User: The target is the Roadblock/LAMTOR2 domain-containing protein from Pleurocapsa sp. SU_196_0.

Target sequence: MNADIISHAIYDIRQSISEAMITSNLTGPEGVVLVSYNANAAIGFAATLTDFVKDTLKASGFAALGRLQMARFSNNALGVTFVKGDYAWFMLLDLNKVSLGMVTTYVTPRATRALDAAIECVALEVLL

Starting minibinder: MSEERKKDEARLEKIGKRFLERMGDNEKYMYGYMILPGPDSVKLVLFALRKETGEIVGSVTFSADDSEDMTDDEVVDELIERVKEKENQ

In silico complex, binder last:
């Protein structure tokens, strides 16, 4: 795993959506935090939701293939979790500041490619 | 977006709002939801959180096809029951 790829992807995504990204965490095996942005803003959401999504996708066999899962909240936040293998990348986004269309067409494709590259340790120029 | 996804999201929003109304303490709780693939059907997940901490205090998973699973009112009843059980620990 090359966690610097995820740190760069967080920075690049934030250049486009700014304060709409509330927090983000990359966790690895045994829940070890590898990358974090604004970690204290949503510790309860990140931990609980990530564990639920990981367990569901592992039971279904999707975790090995990579799976993006979205959760919407009554306060108009959006939780986005990409699970691949033992790794999970969580973001909490404020849909008052970024549209769902921007998330689905811009943010999630970039996040998917970055996580794939980080796990496979592929050179950034191949993916970026 | 597909028309089926829009219907599922509208259903989840309706059920979630009804959950908050029936709990009678909207200042303490919020809801969230996900739409998940299943082996036979799309699964809907509705969950309740404490606003202060973001802790999930209950969840219900049910089929998008309500002829094969729980009704909207049964989902609300079950979620309320699970939250009350958690709060009594």
């Amino acid at each position: 795993m090359n966690a610097d790829i995820i740190s760069h992807a967080i920075y690049d995504i934030r250049q486009s959506i700014s304060e709409a990204m509330i927090t983000s965490n990359l966790t690895g095996p045994e829940g070890v935090v590898l990358v974090s942005y604004n970690a204290n803003a949503a510790i309860g959401f990140a931990a609980t939701l990530t564990d639920f999504v990981k367990d569901t996708l592992k039971a279904s066999g999707f975790a090995a293939l990579g799976r993006l899962q979205m959760a919407r909240f009554s306060n108009n936040a959006l939780g986005v979790t990409f699970v691949k293998g033992d790794y999970a990348w969580f973001m909490l986004l404020d849909l008052n500041k970024v549209s769902l269309g921007m998330v689905t067409t811009y943010v999630t494709p970039r996040a998917t490619r970055a996580l794939d590259a980080a796990i496979e340790c592929v050179a950034l120029e191949v993916l970026l | 977006m597909s028309e089926e996804r829009k219907k599922d999201e509208a259903r989840l929003e309706k059920i979630g709002k009804r959950f908050l109304e029936r709990m009678g303490d909207n200042e303490k709780y919020m809801y969230g939801y996900m739409i998940l693939p299943g082996p036979d059907s799309v699964k809907l997940v509705l969950f309740a959180l404490r606003k202060e901490t973001g802790e999930i205090v209950g969840s219900v998973t049910f089929s998008a096809d309500d002829s094969e699973d729980m009704t909207d009112d049964e989902v609300v009843d079950e979620l309320i029951e699970r939250v009350k059980e958690k709060e009594n620990q």

Expert: Every structure and effect described here comes from a computed prediction of the complex, not from measurement.

User: On the binder's first strand, Y33 pairs with target R72, M34 touches target F52, Q69 and A71, and I35 hydrogen-bonds to Q69. Second-strand F47 meets target A71 and F73. What happens to predicted binding in the Y33F/M34F/I35V/F47H mutant?

Expert: It likely goes down, so the starting design remains the template for further swaps. The backbone bonds survive and F34 adds target L49, but H47 only grazes that residue. Losing the hydrophobic packing of F47 may be the cost.

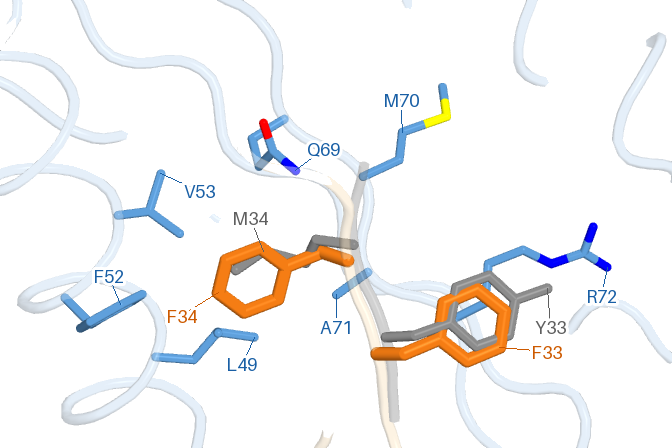
M34F and Y33F near target L49, F52, A71 and R72, with old side chains gray, new ones orange and target residues blue. Throughout, dashed lines are the polar contacts of just the one model drawn; a bond that most other predictions lack is treated as absent in the text.

User: Binder M30 rests against target F45, F73 and N75, and F47 shares F73. After M30E/F47L, is the target predicted to be bound more or less avidly?

Expert: Much less avidly, it seems. E30 hydrogen-bonds to target S74 and N75 but leaves both aromatic rings, while L47 keeps only F73. Polar bonds probably cannot replace that packing.

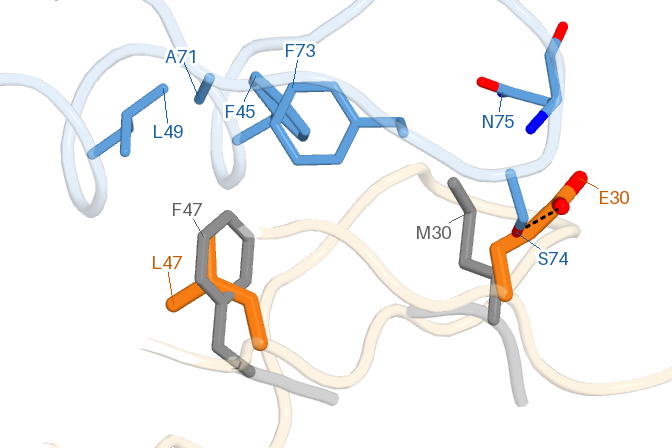
M30E and F47L beside target F45, F73, S74 and N75.

User: Binder G32 grazes target R72 and F73, and L36 touches target T56 and Q69. Is G32K/L36N worth pursuing?

Expert: No, it is predicted to bind far worse, with no reliable placement. A lysine may not fit where glycine sat.

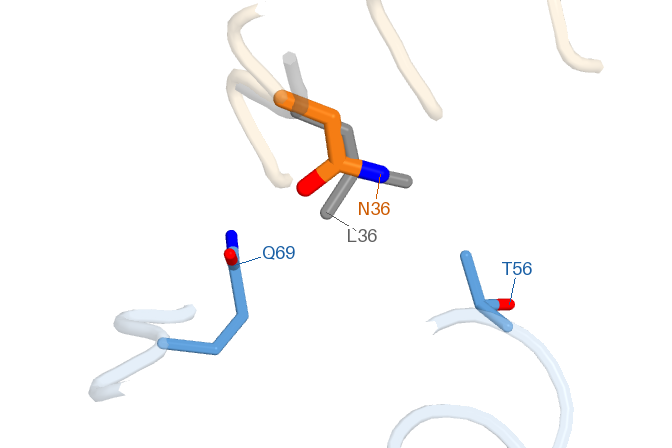
L36N laid onto the template's pose, with target T56 and Q69.

User: Binder M30, G32 and Y33 run along target R72 to N75, and loop residue G54 skims target G44 and F45. I'm curious whether M30T/G32H/Y33I/G54L is expected to hold the target more firmly than the template does.

Expert: No, far less firmly by prediction. The arrangement is too uncertain for contacts to single out a swap.

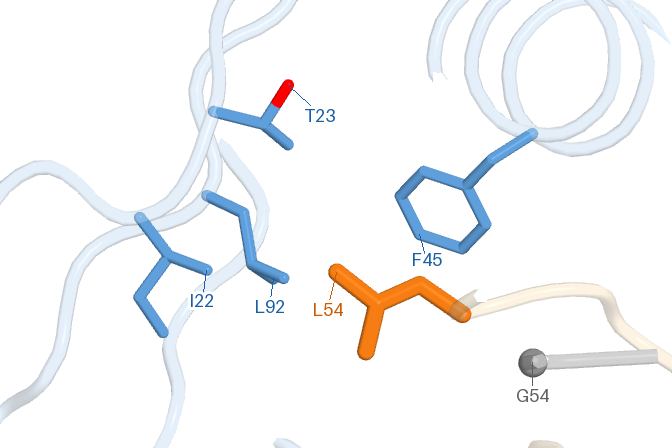
G54L with target I22, T23, F45 and L92.

User: Binder Y31 pairs with target S74, and the I35 backbone bonds to target Q69. Is computed binding lower or higher after Y31E/I35V?

Expert: Much lower, as modelled. E31 keeps the S74 contacts, but V35 loses its bond, and binder M34 and L36 also leave Q69. That end of the strand may loosen, though which swap is responsible is unclear.

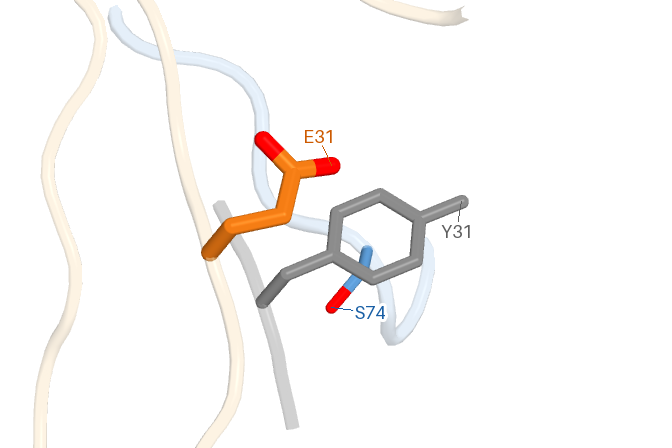
Y31E beside target S74.

User: Back to binder G32, near target R72 and F73, and L36, on target T56 and Q69. Will G32Q/L36N let the modelled binder engage more strongly?

Expert: No, far weaker binding is expected, and no dependable pose emerges. Every position 32 replacement so far adds bulk, which suggests crowding, but losing the hydrophobic L36 could also explain this.

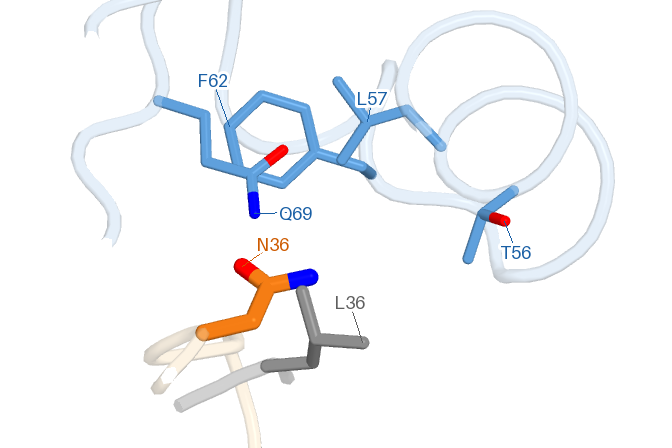
L36N with target T56, L57, F62 and Q69.

User: Binder M34 sits against target F52, Q69 and A71, and binder L49 against target F45 and F73. What happens to predicted binding with M34Y/L49R?

Expert: It likely drops sharply, and the binder's position becomes uncertain. A hydroxyl and a charge may be poor matches for this largely nonpolar surface.

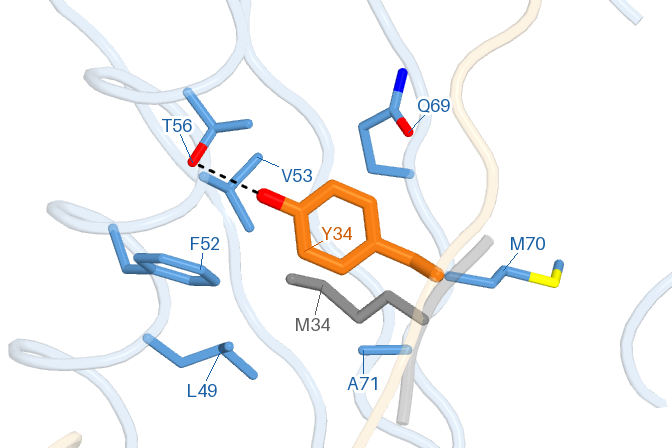
M34Y among target L49, F52, V53, Q69 and A71.

User: K17, in the binder's first helix, has no lasting contact, while M30 meets target F45, F73 and N75. After K17L/M30L, is the binder predicted to bind more or less avidly?

Expert: More avidly, it seems, and this mutant becomes the template. L30 keeps the methionine's partners, L17 lies against target R72, and binder L20 now reaches target R72, F73 and S74, although Y31 loses its packing on S74. Replacing lysine plausibly removes repulsion with the arginine and lets the helix approach.

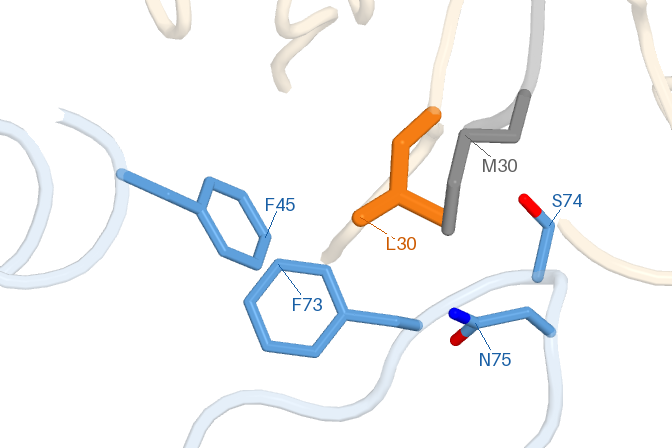
M30L with target F45, F73, S74 and N75.

User: Binder I35 bonds to target Q69 and P37 touches target F62 and R67, while binder S41 and E81 make no steady contact. Is I35V/P37V/S41E/E81R worth pursuing?

Expert: Yes, predicted binding improves, and all four swaps enter the template. V35 keeps the Q69 bond, the V37 backbone bonds to R67, and E41 leans on F62; R81 stays out of contact. Removing proline may free the strand to hydrogen-bond, though that swap is not isolated.

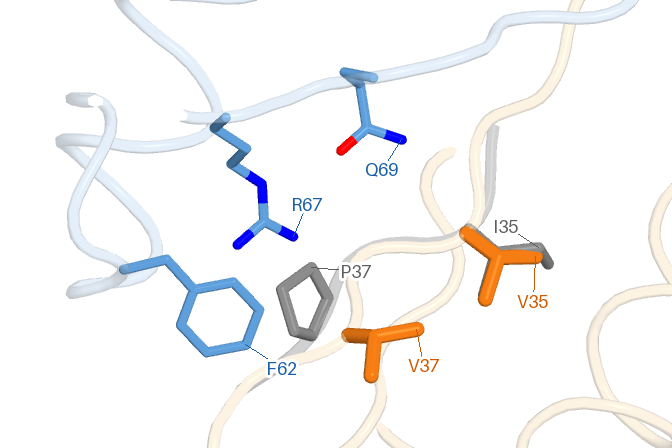
P37V and I35V beside target F62, R67 and Q69.

User: Binder L30 and Y31 cover target F73 to N75, L36 meets target L57, F62 and Q69, and F47 meets target F52, A71 and F73. Is L30F/Y31E/L36D/F47Q predicted to leave the target bound more firmly?

Expert: No, much less firmly as modelled. The binder docks differently: E31 pairs with target L68, D36 forms a salt bridge with target R72, and F30 and Q47 hardly make contact. Making two hydrophobic anchors polar probably undermines the original fit.

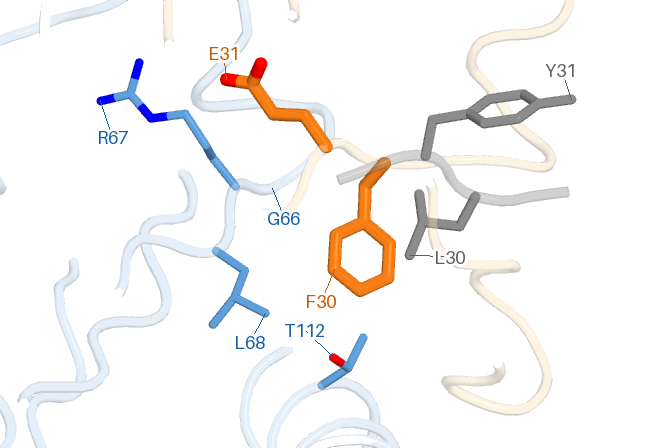
L30F and Y31E with target G66, R67, L68 and T112, the old binder laid onto the new pose.

User: Binder R5 in the first helix, Y29 in the first strand and E68 in a loop have no steady target partners. Is expected binding lower or higher after R5L/Y29K/E68K?

Expert: Higher, as computed, making this the template. None of the new residues holds a target contact either, so contacts do not explain the gain.

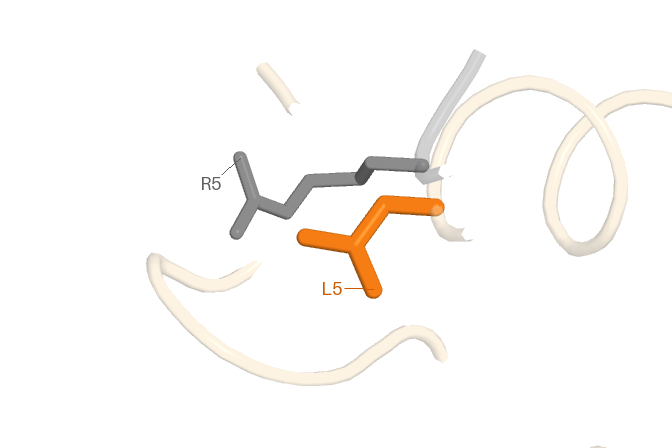
R5L, with no target residue close enough to draw.

User: Binder L17 rests on target R72, and loop residue D25 brushes target N75. Is L17I/D25E expected to engage the target more strongly?

Expert: No, far less strongly, it appears. I17 only grazes R72, E25 skims target S74 and N75, and binder M34 and V35 lose their hold on target Q69. Isoleucine branches nearer the backbone and may fit the arginine less well.

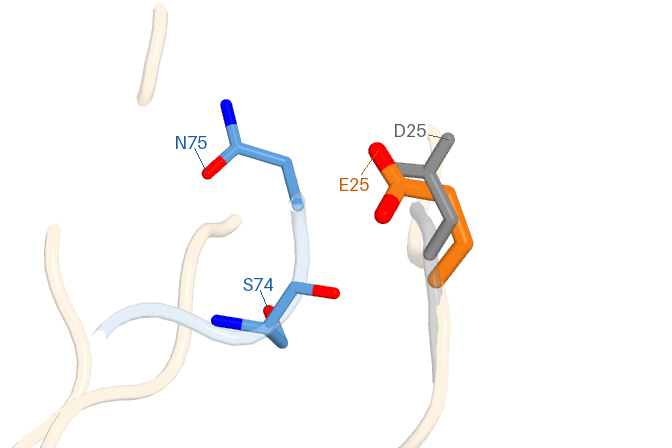
D25E near target S74 and N75.

User: Binder L30 touches target F45, F73 and N75, and F47 nestles among target L49, F52, A71 and F73. What happens to modelled binding in L30G/F47H?

Expert: It likely falls steeply. The binder shifts, G30 only brushes target R72, H47 meets target F52 and bonds to Q69, and binder L17 and L20 leave R72. The two hydrophobic side chains probably help keep the strand in register.

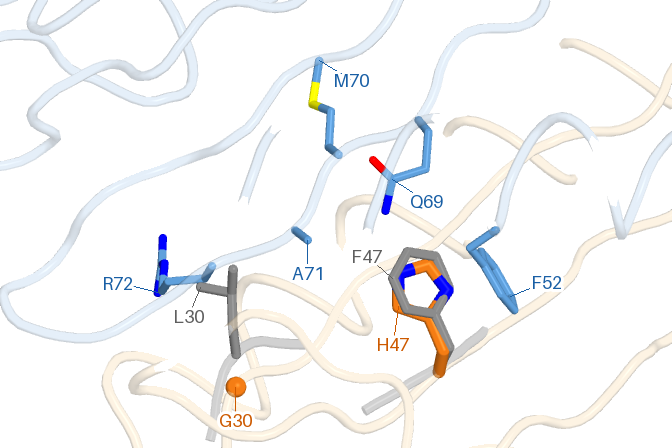
F47H and L30G with target F52, Q69 and R72, the old binder laid onto the new pose.

User: Binder L30 has those same partners, T53 skims target I43 and G44, and third-strand S59 touches target F52. After L30I/T53Q/S59N, is computed binding more or less avid?

Expert: Apparently neither; predicted binding is about the same, and the template stays. I30 keeps target F73 and N75 but not F45, N59 keeps F52, and Q53 has no steady partner. Binder F47 loses some packing, yet isoleucine may preserve enough hydrophobic cover.

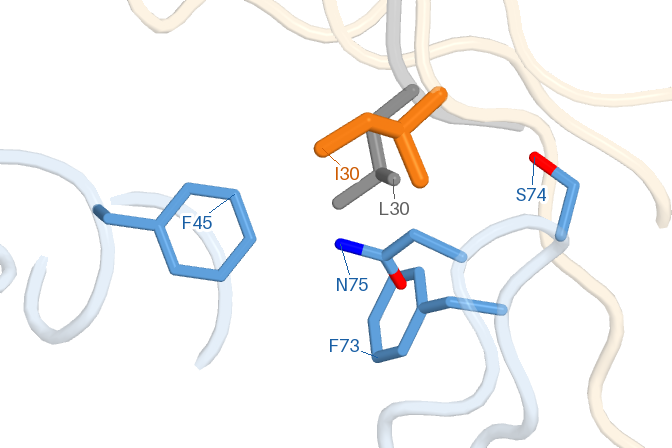
L30I beside target F45, F73, S74 and N75.

User: Binder L17, L20 and Y31 together cover target R72 to S74, and K51 brushes target F45. Is L17A/L20Y/Y31W/K51E worth pursuing?

Expert: No, it is expected to bind far worse, with no trustworthy pose. Shrinking one helix leucine while enlarging the other may spoil their fit.

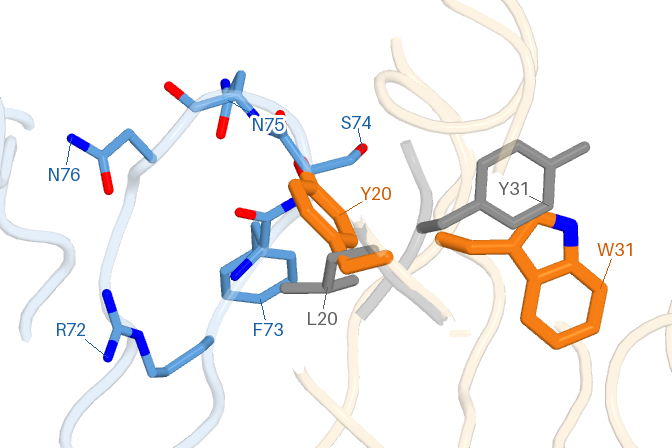
L20Y and Y31W laid onto the template's pose, with target R72 to N76.

User: Binder Y33 pairs with and lies against target R72, V45 touches target F52 and T56, and G38 and K43 graze target F62 and S60, respectively. Is Y33V/G38V/K43N/V45L predicted to hold the target more firmly?

Expert: No, far less firmly as modelled. The binder cannot be placed reliably, so contacts offer no explanation.

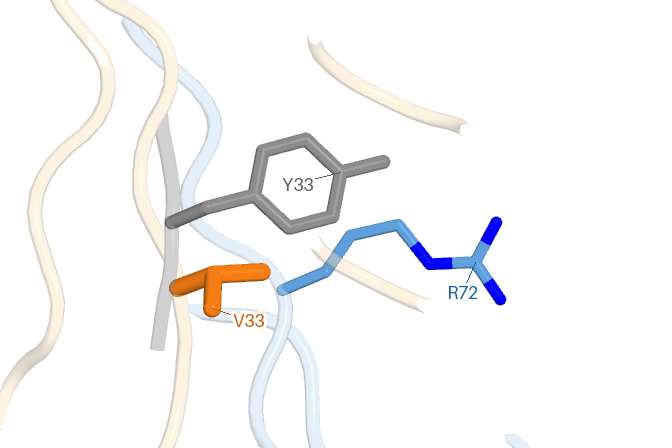
Y33V laid onto the template's pose, with target R72.

User: Which design is best overall, and what does this target want?

Expert: The best combines K17L/M30L, I35V/P37V/S41E/E81R and R5L/Y29K/E68K. It has a confidently modelled interface and is predicted to bind far better than the start.

Its sequence: MSEELKKDEARLEKIGLRFLERMGDNEKKLYGYMVLVGPDEVKLVLFALRKETGEIVGSVTFSADDSKDMTDDEVVDELIRRVKEKENQ

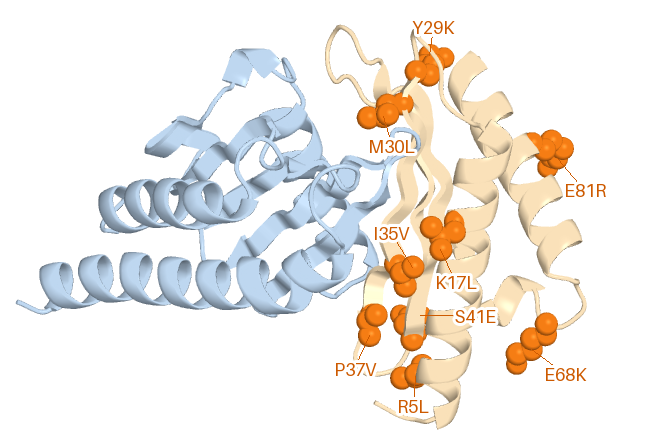
The final complex, with the target pale blue, the binder pale orange and side chains that differ from the start as orange spheres.

The predictions favor a binder strand whose backbone at 31, 33, 35 and 37 hydrogen-bonds to target S74, R72, Q69 and R67, respectively. Hydrophobic binder side chains surround it: an aliphatic residue at 30 on target F73, M34 and F47 on target F52 and A71, and L36 on target L57 and F62. Binder V45, L49 and I56 cover the target's helix, while leucines at 17 and 20 bring the binder's own helix onto target R72.

They disfavor mutants with polar or charged residues at binder 30, 36, 47 or 49, bulk in place of G32, or reshaped side chains at 17 and 20. Since the swaps all come in groups, each preference remains an inference.